Student: The target is a DUF4240 domain-containing protein from Bacteroidota.

Target sequence: MKWYAVRRLVRDRFGKRPDLNAILYLIGINELGMIKDSFEKEEKEDLMHIAICRLFSQDGYFEYQGRDDEGWPHYTTIKPFPKSNLKEQEELIKKRVVQYFEDERLIGE

Starting nanobody, numbered sequentially: QVQLVESGGGLVQAGGSLRLSCAASGSSLSSNYVGWYRQAPGKQRELVAAINASGRTNYADSVKGRFTLSRDNAKNTVYLQMNSLKPEDTAVYYCNVEQWLQYWGQGTQVTVSS

In silico complex, binder last:
């Protein structure tokens, strides 16, 4: 239910219905905090990875290590994810996305 | 399915050099975050060096200037060149690839004798 509130907010702000990768990309941009007209394909992959690291860092899977000279955040893996299939991982990511939007006060509890 | 094979470990004297390799199948390393981690007996696994999809590298302070990470996209392989090795570098070294899921190799032993 709250997952659809997140998708609706992003759709209303950006004009297109987002998939999970698009939302992860937007979270990555928010964590980067840098204004940039566009990102290269490889940079988009990195932004989605940054989003995953940020979402799971509260549970102790990753630890934030600071920013490099270009301002990009870096994480280190503290413990491996439990084994899961892609479907289970997707649901876990969605729950953490909802929590992120609540913590950033973008949606209601 | 992603499979990772590490190689290049072994026994070396202090001050010596080794080059570790991580070869991947089932996913392109050029599109992914790739890290080298190490774990010594009685210690937690720690990051040694990483390279992300855009080519940005990050090194642990303890290895900066001694270790160099590089990627060969044609061979789908990431290398860790380790120079000026110290006994403190003795550990099992693991290759890690991160996407929505995490993949780890089985590890390669590096032993640096004094």
């Amino acid at each position: 239910m709250k997952w659809y509130a997140v998708r609706r907010l992003v759709r209303d702000r950006f004009g297109k219905r987002p998939d999970l990768n698009a939302i992860l990309y937007l979270i990555g941009i928010n964590e980067l905090g840098m204004i940039k007209d566009s990102f290269e394909k490889e940079e988009k992959e990195d932004l989605m990875h940054i989003a995953i690291c940020r979402l799971f860092s509260q549970d102790g899977y990753f630890e934030y290590q600071g920013r490099d000279d270009e301002g990009w955040p870096h994480y280190t893996t503290i413990k491996p994810f439990p084994k899961s299939n892609l479907k289970e991982q997707e649901e876990l990511i969605k729950k953490r996305v909802v929590q992120y939007f609540e913590d950033e006060r973008l949606i209601g509890e | 399915q992603v499979q990772l094979v590490e190689s290049g470990g072994g026994l070396v004297q202090a001050g010596g050099s080794l080059r570790l390799s991580c070869a991947a199948s089932g996913s392109s390393l050029s599109s992914n975050y790739v890290g080298w981690y190490r774990q010594a007996p009685g210690k937690q696994r720690e990051l040694v060096a990483a390279i992300n999809a855009s080519g940005r590298t990050n090194y642990a302070d303890s290895v900066k200037g001694r270790f160099t990470l590089s990627r060969d996209n044609a061979k789908n392989t990431v290398y860790l060149q380790m120079n000026s090795l110290k006994p403190e570098d003795t550990a099992v070294y693991y290759c890690n690839v991160e996407q929505w899921l995490q993949y780890w190799g089985q590890g390669t032993q590096v032993t640096v004798s004094s």

All structures and binding effects here are computed estimates, which only experiments could confirm.

What happens with the nanobody mutations Ser31 to Met, Asn52 to Asp and Ser54 to Tyr?

Tutor: A large predicted loss, with no reliable pose. In CDR2, Asn52 and Ser54 both hydrogen-bond to target Asp46. The new aspartate may repel it, and tyrosine may crowd the site.

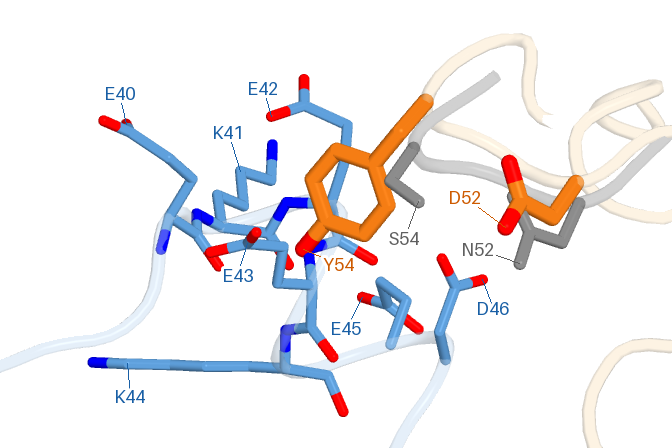
Ser54 to Tyr and Asn52 to Asp, overlaid on the baseline pose near target Glu42, Glu43 and Asp46, with old side chains gray, new ones orange and target residues blue. Only one of the repeated predictions is pictured each time, with dashes for its possible hydrogen bonds; only those that persist from model to model count as bonds in the text.

Student: And Tyr33 to Leu, Arg56 to Ser and Asn96 to Ser?

Tutor: This variant scores far below the baseline, and its placement is uncertain. Tyr33 in CDR1 rests against target His49, while Arg56 in CDR2 forms salt bridges with target Glu43 and Glu70, which serine cannot replace.

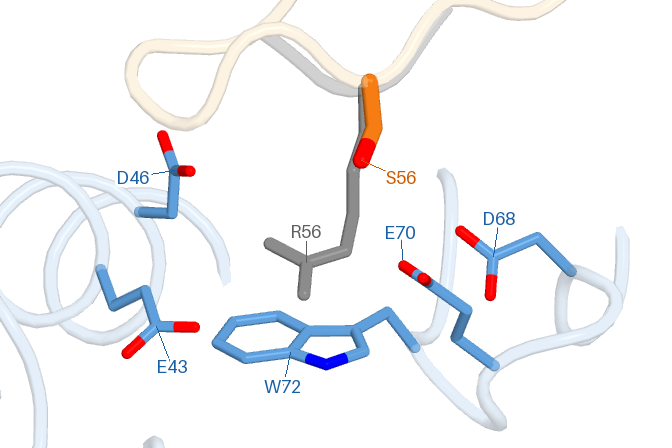
Arg56 to Ser, overlaid on the baseline pose near target Glu43, Glu70 and Trp72.

Student: What about Asn52 to Lys, Arg56 to Tyr and Gln102 to Trp?

Tutor: The predicted effect is strongly negative, with no dependable pose. Tyrosine lacks Arg56's charge, and tryptophan may disrupt the hydrogen bond from Gln102, in CDR3, to the backbone of target Phe81.

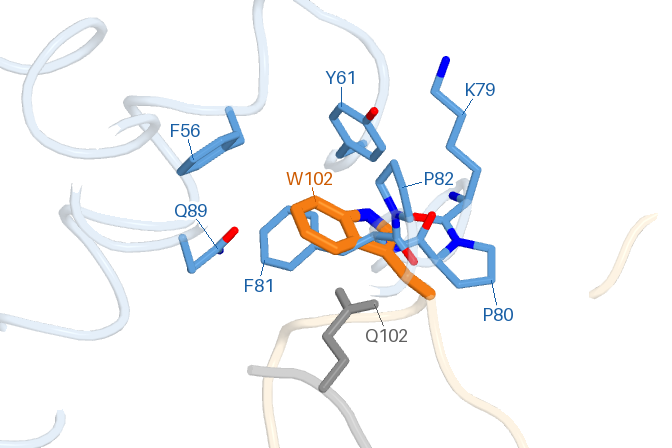
Gln102 to Trp, overlaid on the baseline pose near target Pro80 and Phe81.

Student: Suppose Asn52 to Lys and Arg56 to Tyr come with Asn58 to Gln instead?

Tutor: The modelled interface deteriorates sharply. Lys52 and Tyr56 both contact target His74, giving up the hydrogen bond to Asp46 and both salt bridges. Leaving those acidic groups unpaired is probably costly.

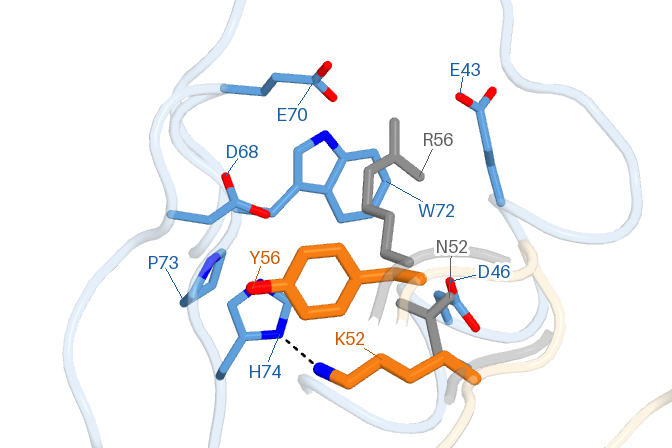
Arg56 to Tyr and Asn52 to Lys, with target Glu43, Asp46, Glu70 and His74.

Student: How about Ser31 to His, Tyr33 to Gln and Gln102 to Val?

Tutor: They are predicted to diminish binding greatly, and no convincing pose emerges. Ser31 only grazes the target, so losing Tyr33's ring or Gln102's hydrogen-bonding amide seems a likelier cause.

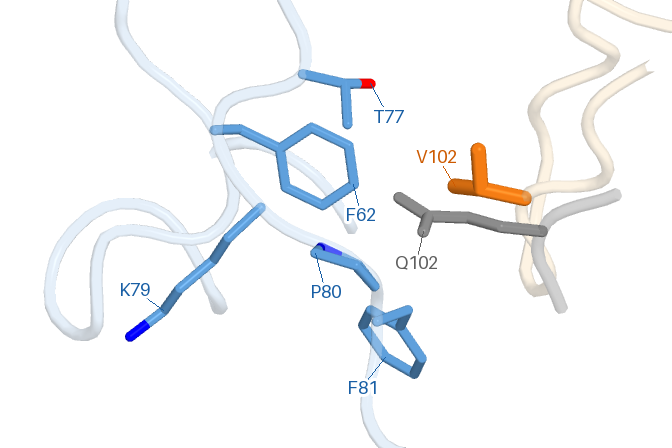
Gln102 to Val, with target Lys79, Pro80 and Phe81.

Student: What do Asn52 to Ser, Asn58 to Leu and Glu98 to Gln do?

Tutor: They give a predicted gain and become the baseline. Ser52 keeps the hydrogen bond to target Asp46, and Leu58 lies against target His74. Gln98, in CDR3, retains hydrogen bonds to target His49 and Thr77 and adds a backbone bond to His49. Shedding a negative charge may suit this acidic surface, though no mutation is isolated.

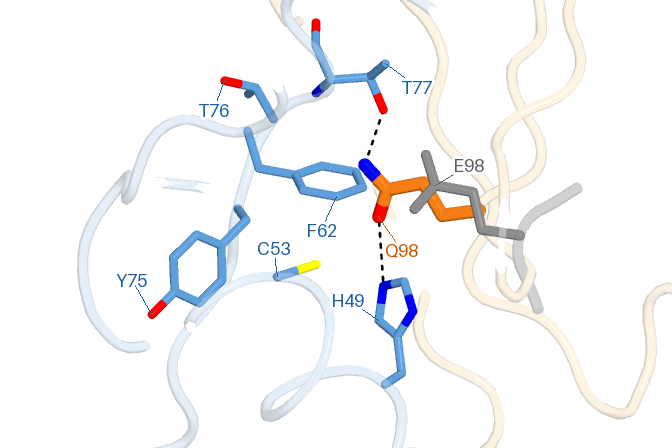
Glu98 to Gln, with target His49, Phe62 and Thr77.

Student: And Asn32 to Tyr with Ala53 to Ile?

Tutor: The modelled interface improves, so both carry forward. Ile53 keeps its backbone hydrogen bond to target Asp46 and adds packing against Glu42, Glu45 and Asp46, plausibly covering their carbon segments. Position 32 has no stable target contact either way.

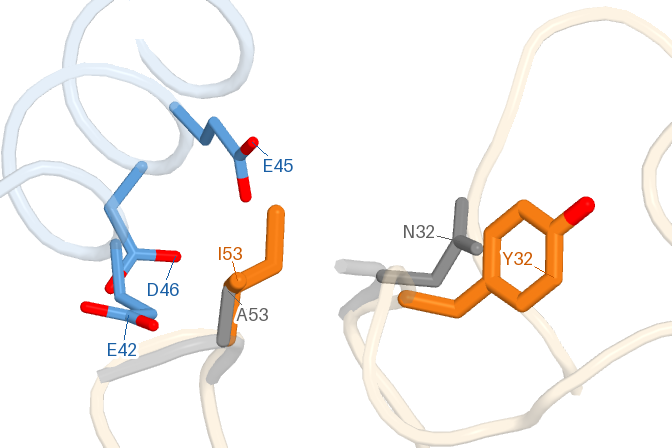
Ala53 to Ile and Asn32 to Tyr, with target Glu42, Glu45 and Asp46.

Student: What about Ile53 to Leu, Ser54 to Ile and Trp100 to Ile?

Tutor: A heavy predicted loss, without a trustworthy pose. Isoleucine removes Ser54's hydroxyl, a partner for target Asp46. It also shrinks Trp100, which fills a largely hydrophobic target patch around Phe56, Phe81 and Ile93. These effects cannot be separated here.

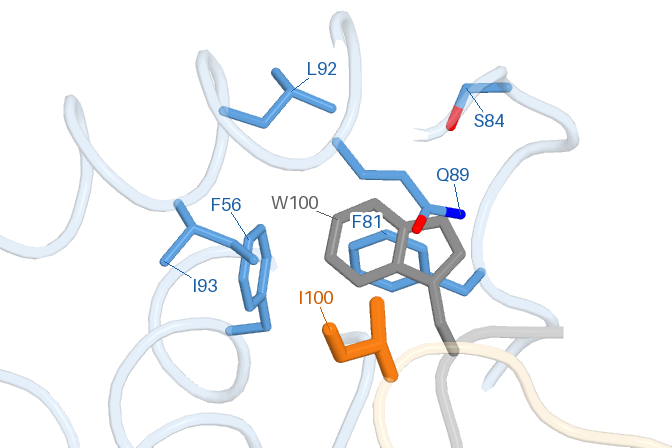
Trp100 to Ile, with target Phe56, Phe81, Gln89 and Ile93.

Student: How do Leu58 to Phe, Gln99 to Gly and Leu101 to Pro fare?

Tutor: They are predicted to boost binding, and the baseline takes all three. Leu58 contacts target Asp68 and His74, and the broader phenylalanine ring also covers Gln65, Gly66 and Arg67. Gly99 and Pro101 make little or no contact, but might help shape CDR3.

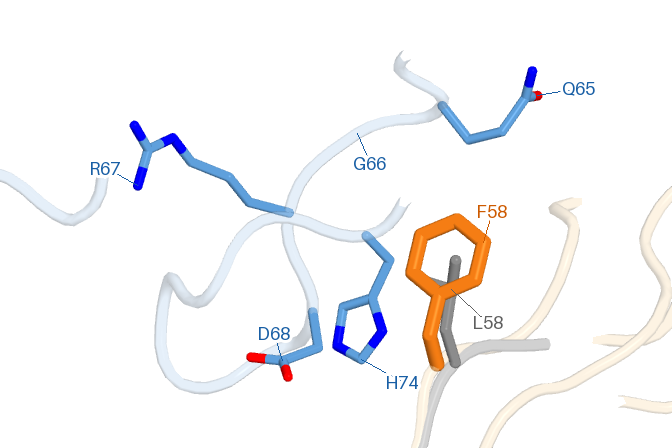
Leu58 to Phe, with target Gln65 to Asp68 and His74.

Student: And Gln98 to Met with Gly99 to Ser?

Tutor: The variant scores level with the baseline, which stays. Met98 loses glutamine's hydrogen bonds but still lies against target His49 and Phe62. New hydrogen bonds from Trp100 to target Pro82 and Ser84 may compensate.

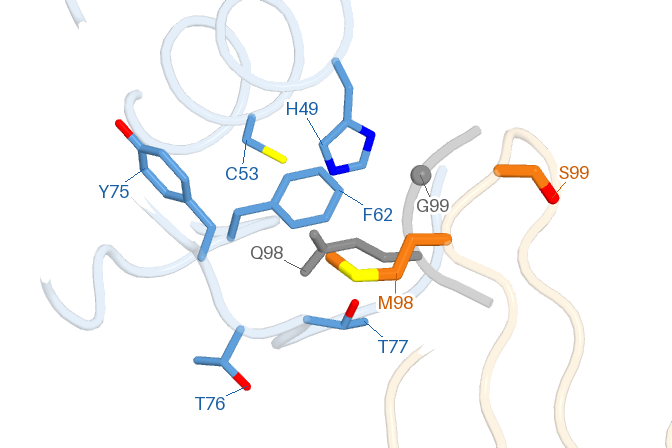
Gln98 to Met and Gly99 to Ser, with target His49, Phe62 and Thr77.

Student: What about Tyr33 to His, Arg56 to Glu and Gly99 to Leu?

Tutor: The predicted effect is severely negative, and the pose is unresolved. Reversing Arg56's charge would turn attraction to target Glu43 and Glu70 into repulsion, although the other mutations may contribute.

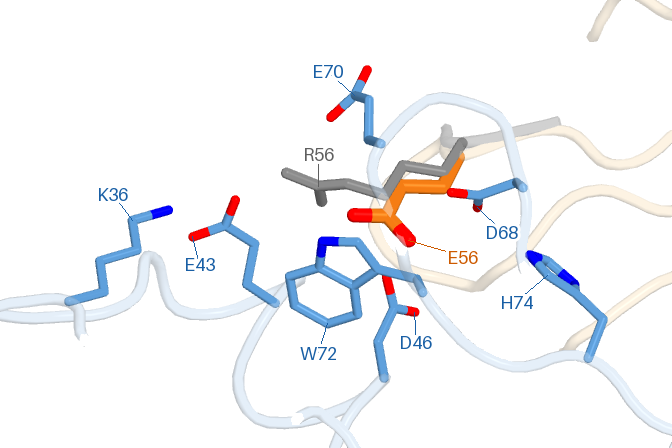
Arg56 to Glu, overlaid on the baseline pose near target Glu43, Glu70 and Trp72.

Student: Then Ser52 to Leu, Thr57 to Ala and Asn96 to Val?

Tutor: That variant scores well below the baseline, by a large margin. Leu52 trades the hydrogen bond to target Asp46 for packing. Val96 drops Asn96's hydrogen bond to target Thr77, and framework residues Tyr37 and Trp104 lose contacts there too, suggesting a loosened grip on that strand.

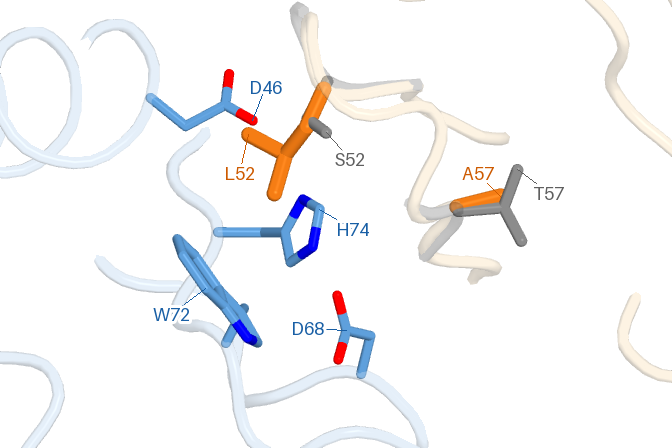
Ser52 to Leu and Thr57 to Ala, with target Asp46, Asp68, Trp72 and His74.

Student: How about Ser52 to Lys, Ile53 to Lys and Asn96 to Tyr?

Tutor: A large predicted loss. Despite the nearby target acids, neither lysine forms a salt bridge. Tyr96 touches target Thr77 without hydrogen-bonding, and the same Tyr37 and Trp104 contacts disappear.

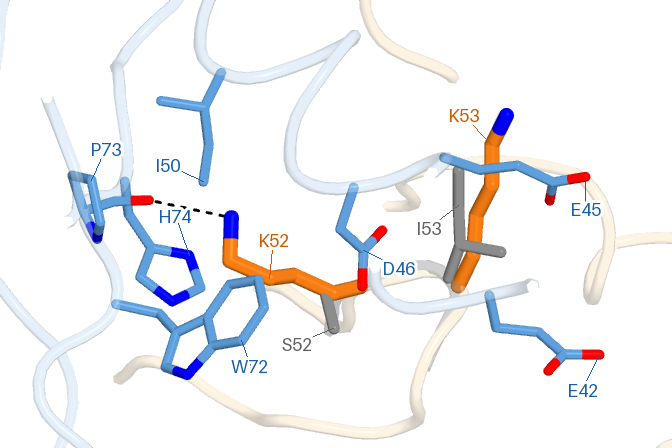
Ser52 to Lys and Ile53 to Lys, with target Glu45, Asp46, Trp72 and His74.

Student: And Ser52 to Phe, Phe58 to Ser and Trp100 to Leu?

Tutor: Predicted binding is about unchanged, so the baseline stands. Phe52 loses its position's hydrogen bond but nestles against target Asp46, Ile50, Trp72 and His74, perhaps offsetting Ser58's reduced coverage. Bulk at 52 is therefore not always penalized. Leu100 still occupies the hydrophobic patch.

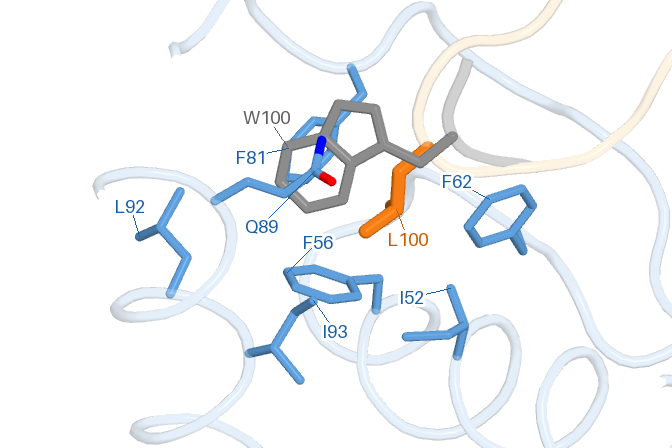
Trp100 to Leu, with target Ile52, Phe56, Phe62, Phe81 and Ile93.

Student: What about Ser28 to Pro, Trp100 to Ile and Gln102 to Ser?

Tutor: The predicted effect is neutral, and none is kept. Pro28 has no lasting target contact, and Ser102 loses the hydrogen bond to target Lys79's backbone. Ile100 fits the hydrophobic patch, suggesting that the earlier loss involving it owed more to Leu53 or Ile54.

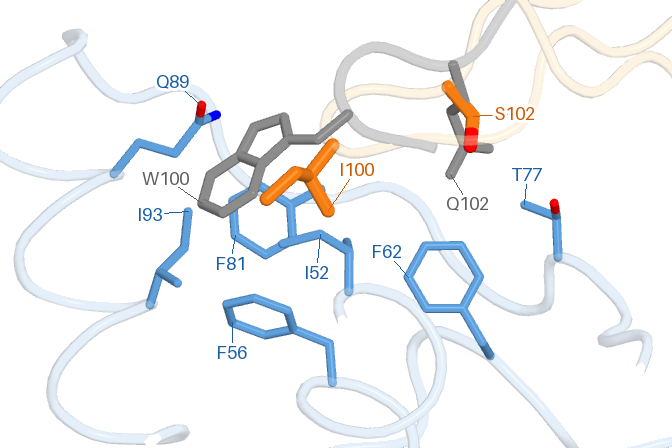
Trp100 to Ile and Gln102 to Ser, with target Phe56, Thr77, Phe81 and Ile93.

Student: How do Ser52 to Ala, Phe58 to Tyr and Gly99 to Tyr compare?

Tutor: The modelled interface deteriorates. Ala52 cannot hydrogen-bond to target Asp46, and Tyr58 covers less than phenylalanine. Tyr99 reaches target His49 while Gln98 loses contact with it, as though displaced.

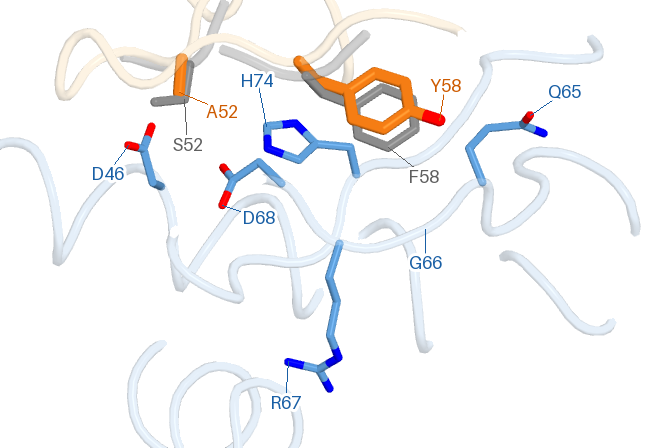
Phe58 to Tyr and Ser52 to Ala, with target Asp46, Gln65, Asp68 and His74.

Student: And Ser54 to Thr with Gly99 to Asp?

Tutor: The variant scores below the baseline. Thr54 preserves the hydrogen bonds to target Asp46, and Asp99 only brushes target Phe81, so the contacts offer no clear explanation.

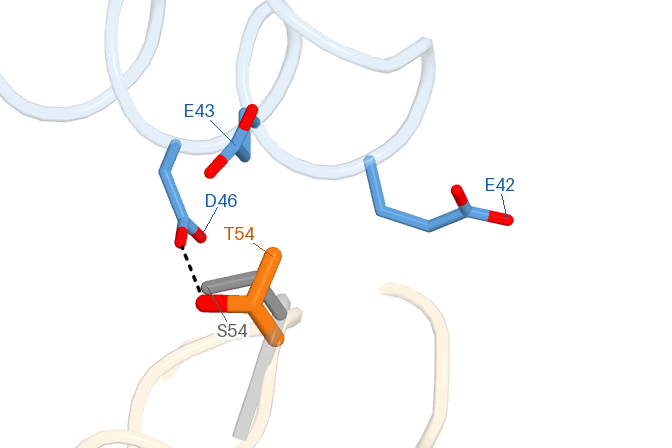
Ser54 to Thr, with target Glu42, Glu43 and Asp46.

Student: What about Ile53 to Val, Ser54 to Asp and Gly99 to Thr?

Tutor: They are predicted to diminish binding. Val53 packs much like isoleucine, and Thr99 adds contacts. However, Asp54 loses the side-chain hydrogen bond to target Asp46 and puts negative charge beside Glu42 and Glu43, a likely penalty.

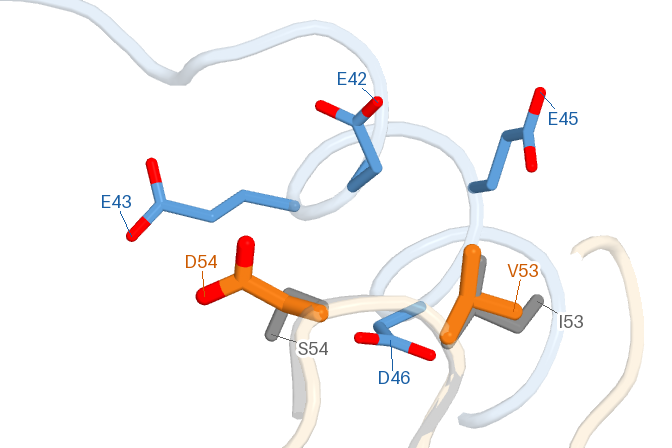
Ser54 to Asp and Ile53 to Val, with target Glu42, Glu43, Glu45 and Asp46.

Student: Which design is best overall?

Tutor: The baseline carrying Tyr32, Ser52, Ile53, Phe58, Gln98, Gly99 and Pro101. It scores far above the start, with a confidently modelled interface.

Its sequence: QVQLVESGGGLVQAGGSLRLSCAASGSSLSSYYVGWYRQAPGKQRELVAAISISGRTFYADSVKGRFTLSRDNAKNTVYLQMNSLKPEDTAVYYCNVQGWPQYWGQGTQVTVSS

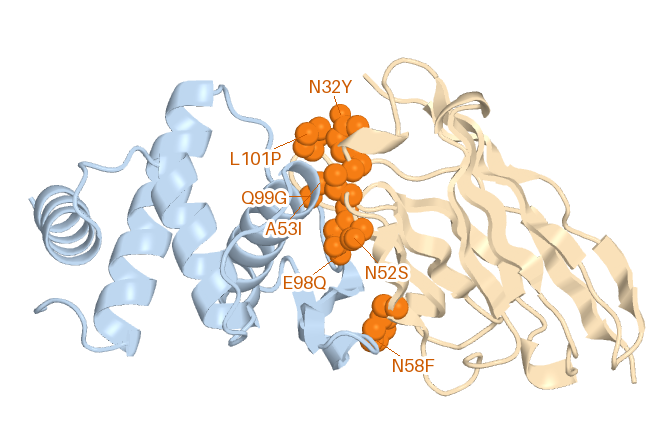
The final complex, with the target pale blue, the nanobody pale orange and side chains that differ from the start as orange spheres.

Student: So what does this target want from a binder?

Tutor: The predictions favor small hydrogen-bonding side chains, Ser52 and Ser54, facing target Asp46, with nonpolar Ile53 alongside and positive Arg56 pairing with target Glu43 and Glu70. They favor rings at binder positions 33 and 58: tyrosine against target His49, and phenylalanine across the target's Gln65 to Asp68 stretch.

Binder Asn96 and Gln98 hydrogen-bond to target Thr77, supported by framework Tyr37 and Trp104. Position 100 suits a hydrophobic side chain, with tryptophan, leucine and isoleucine all accommodated, while 99 seems best kept small.

The predictions argue against acidic residues at binder positions 52, 54 and 56, lysine at 52, and replacing Tyr33, Ser54, Arg56 or Asn96. Because mutations always come in groups, each single-position preference remains an inference.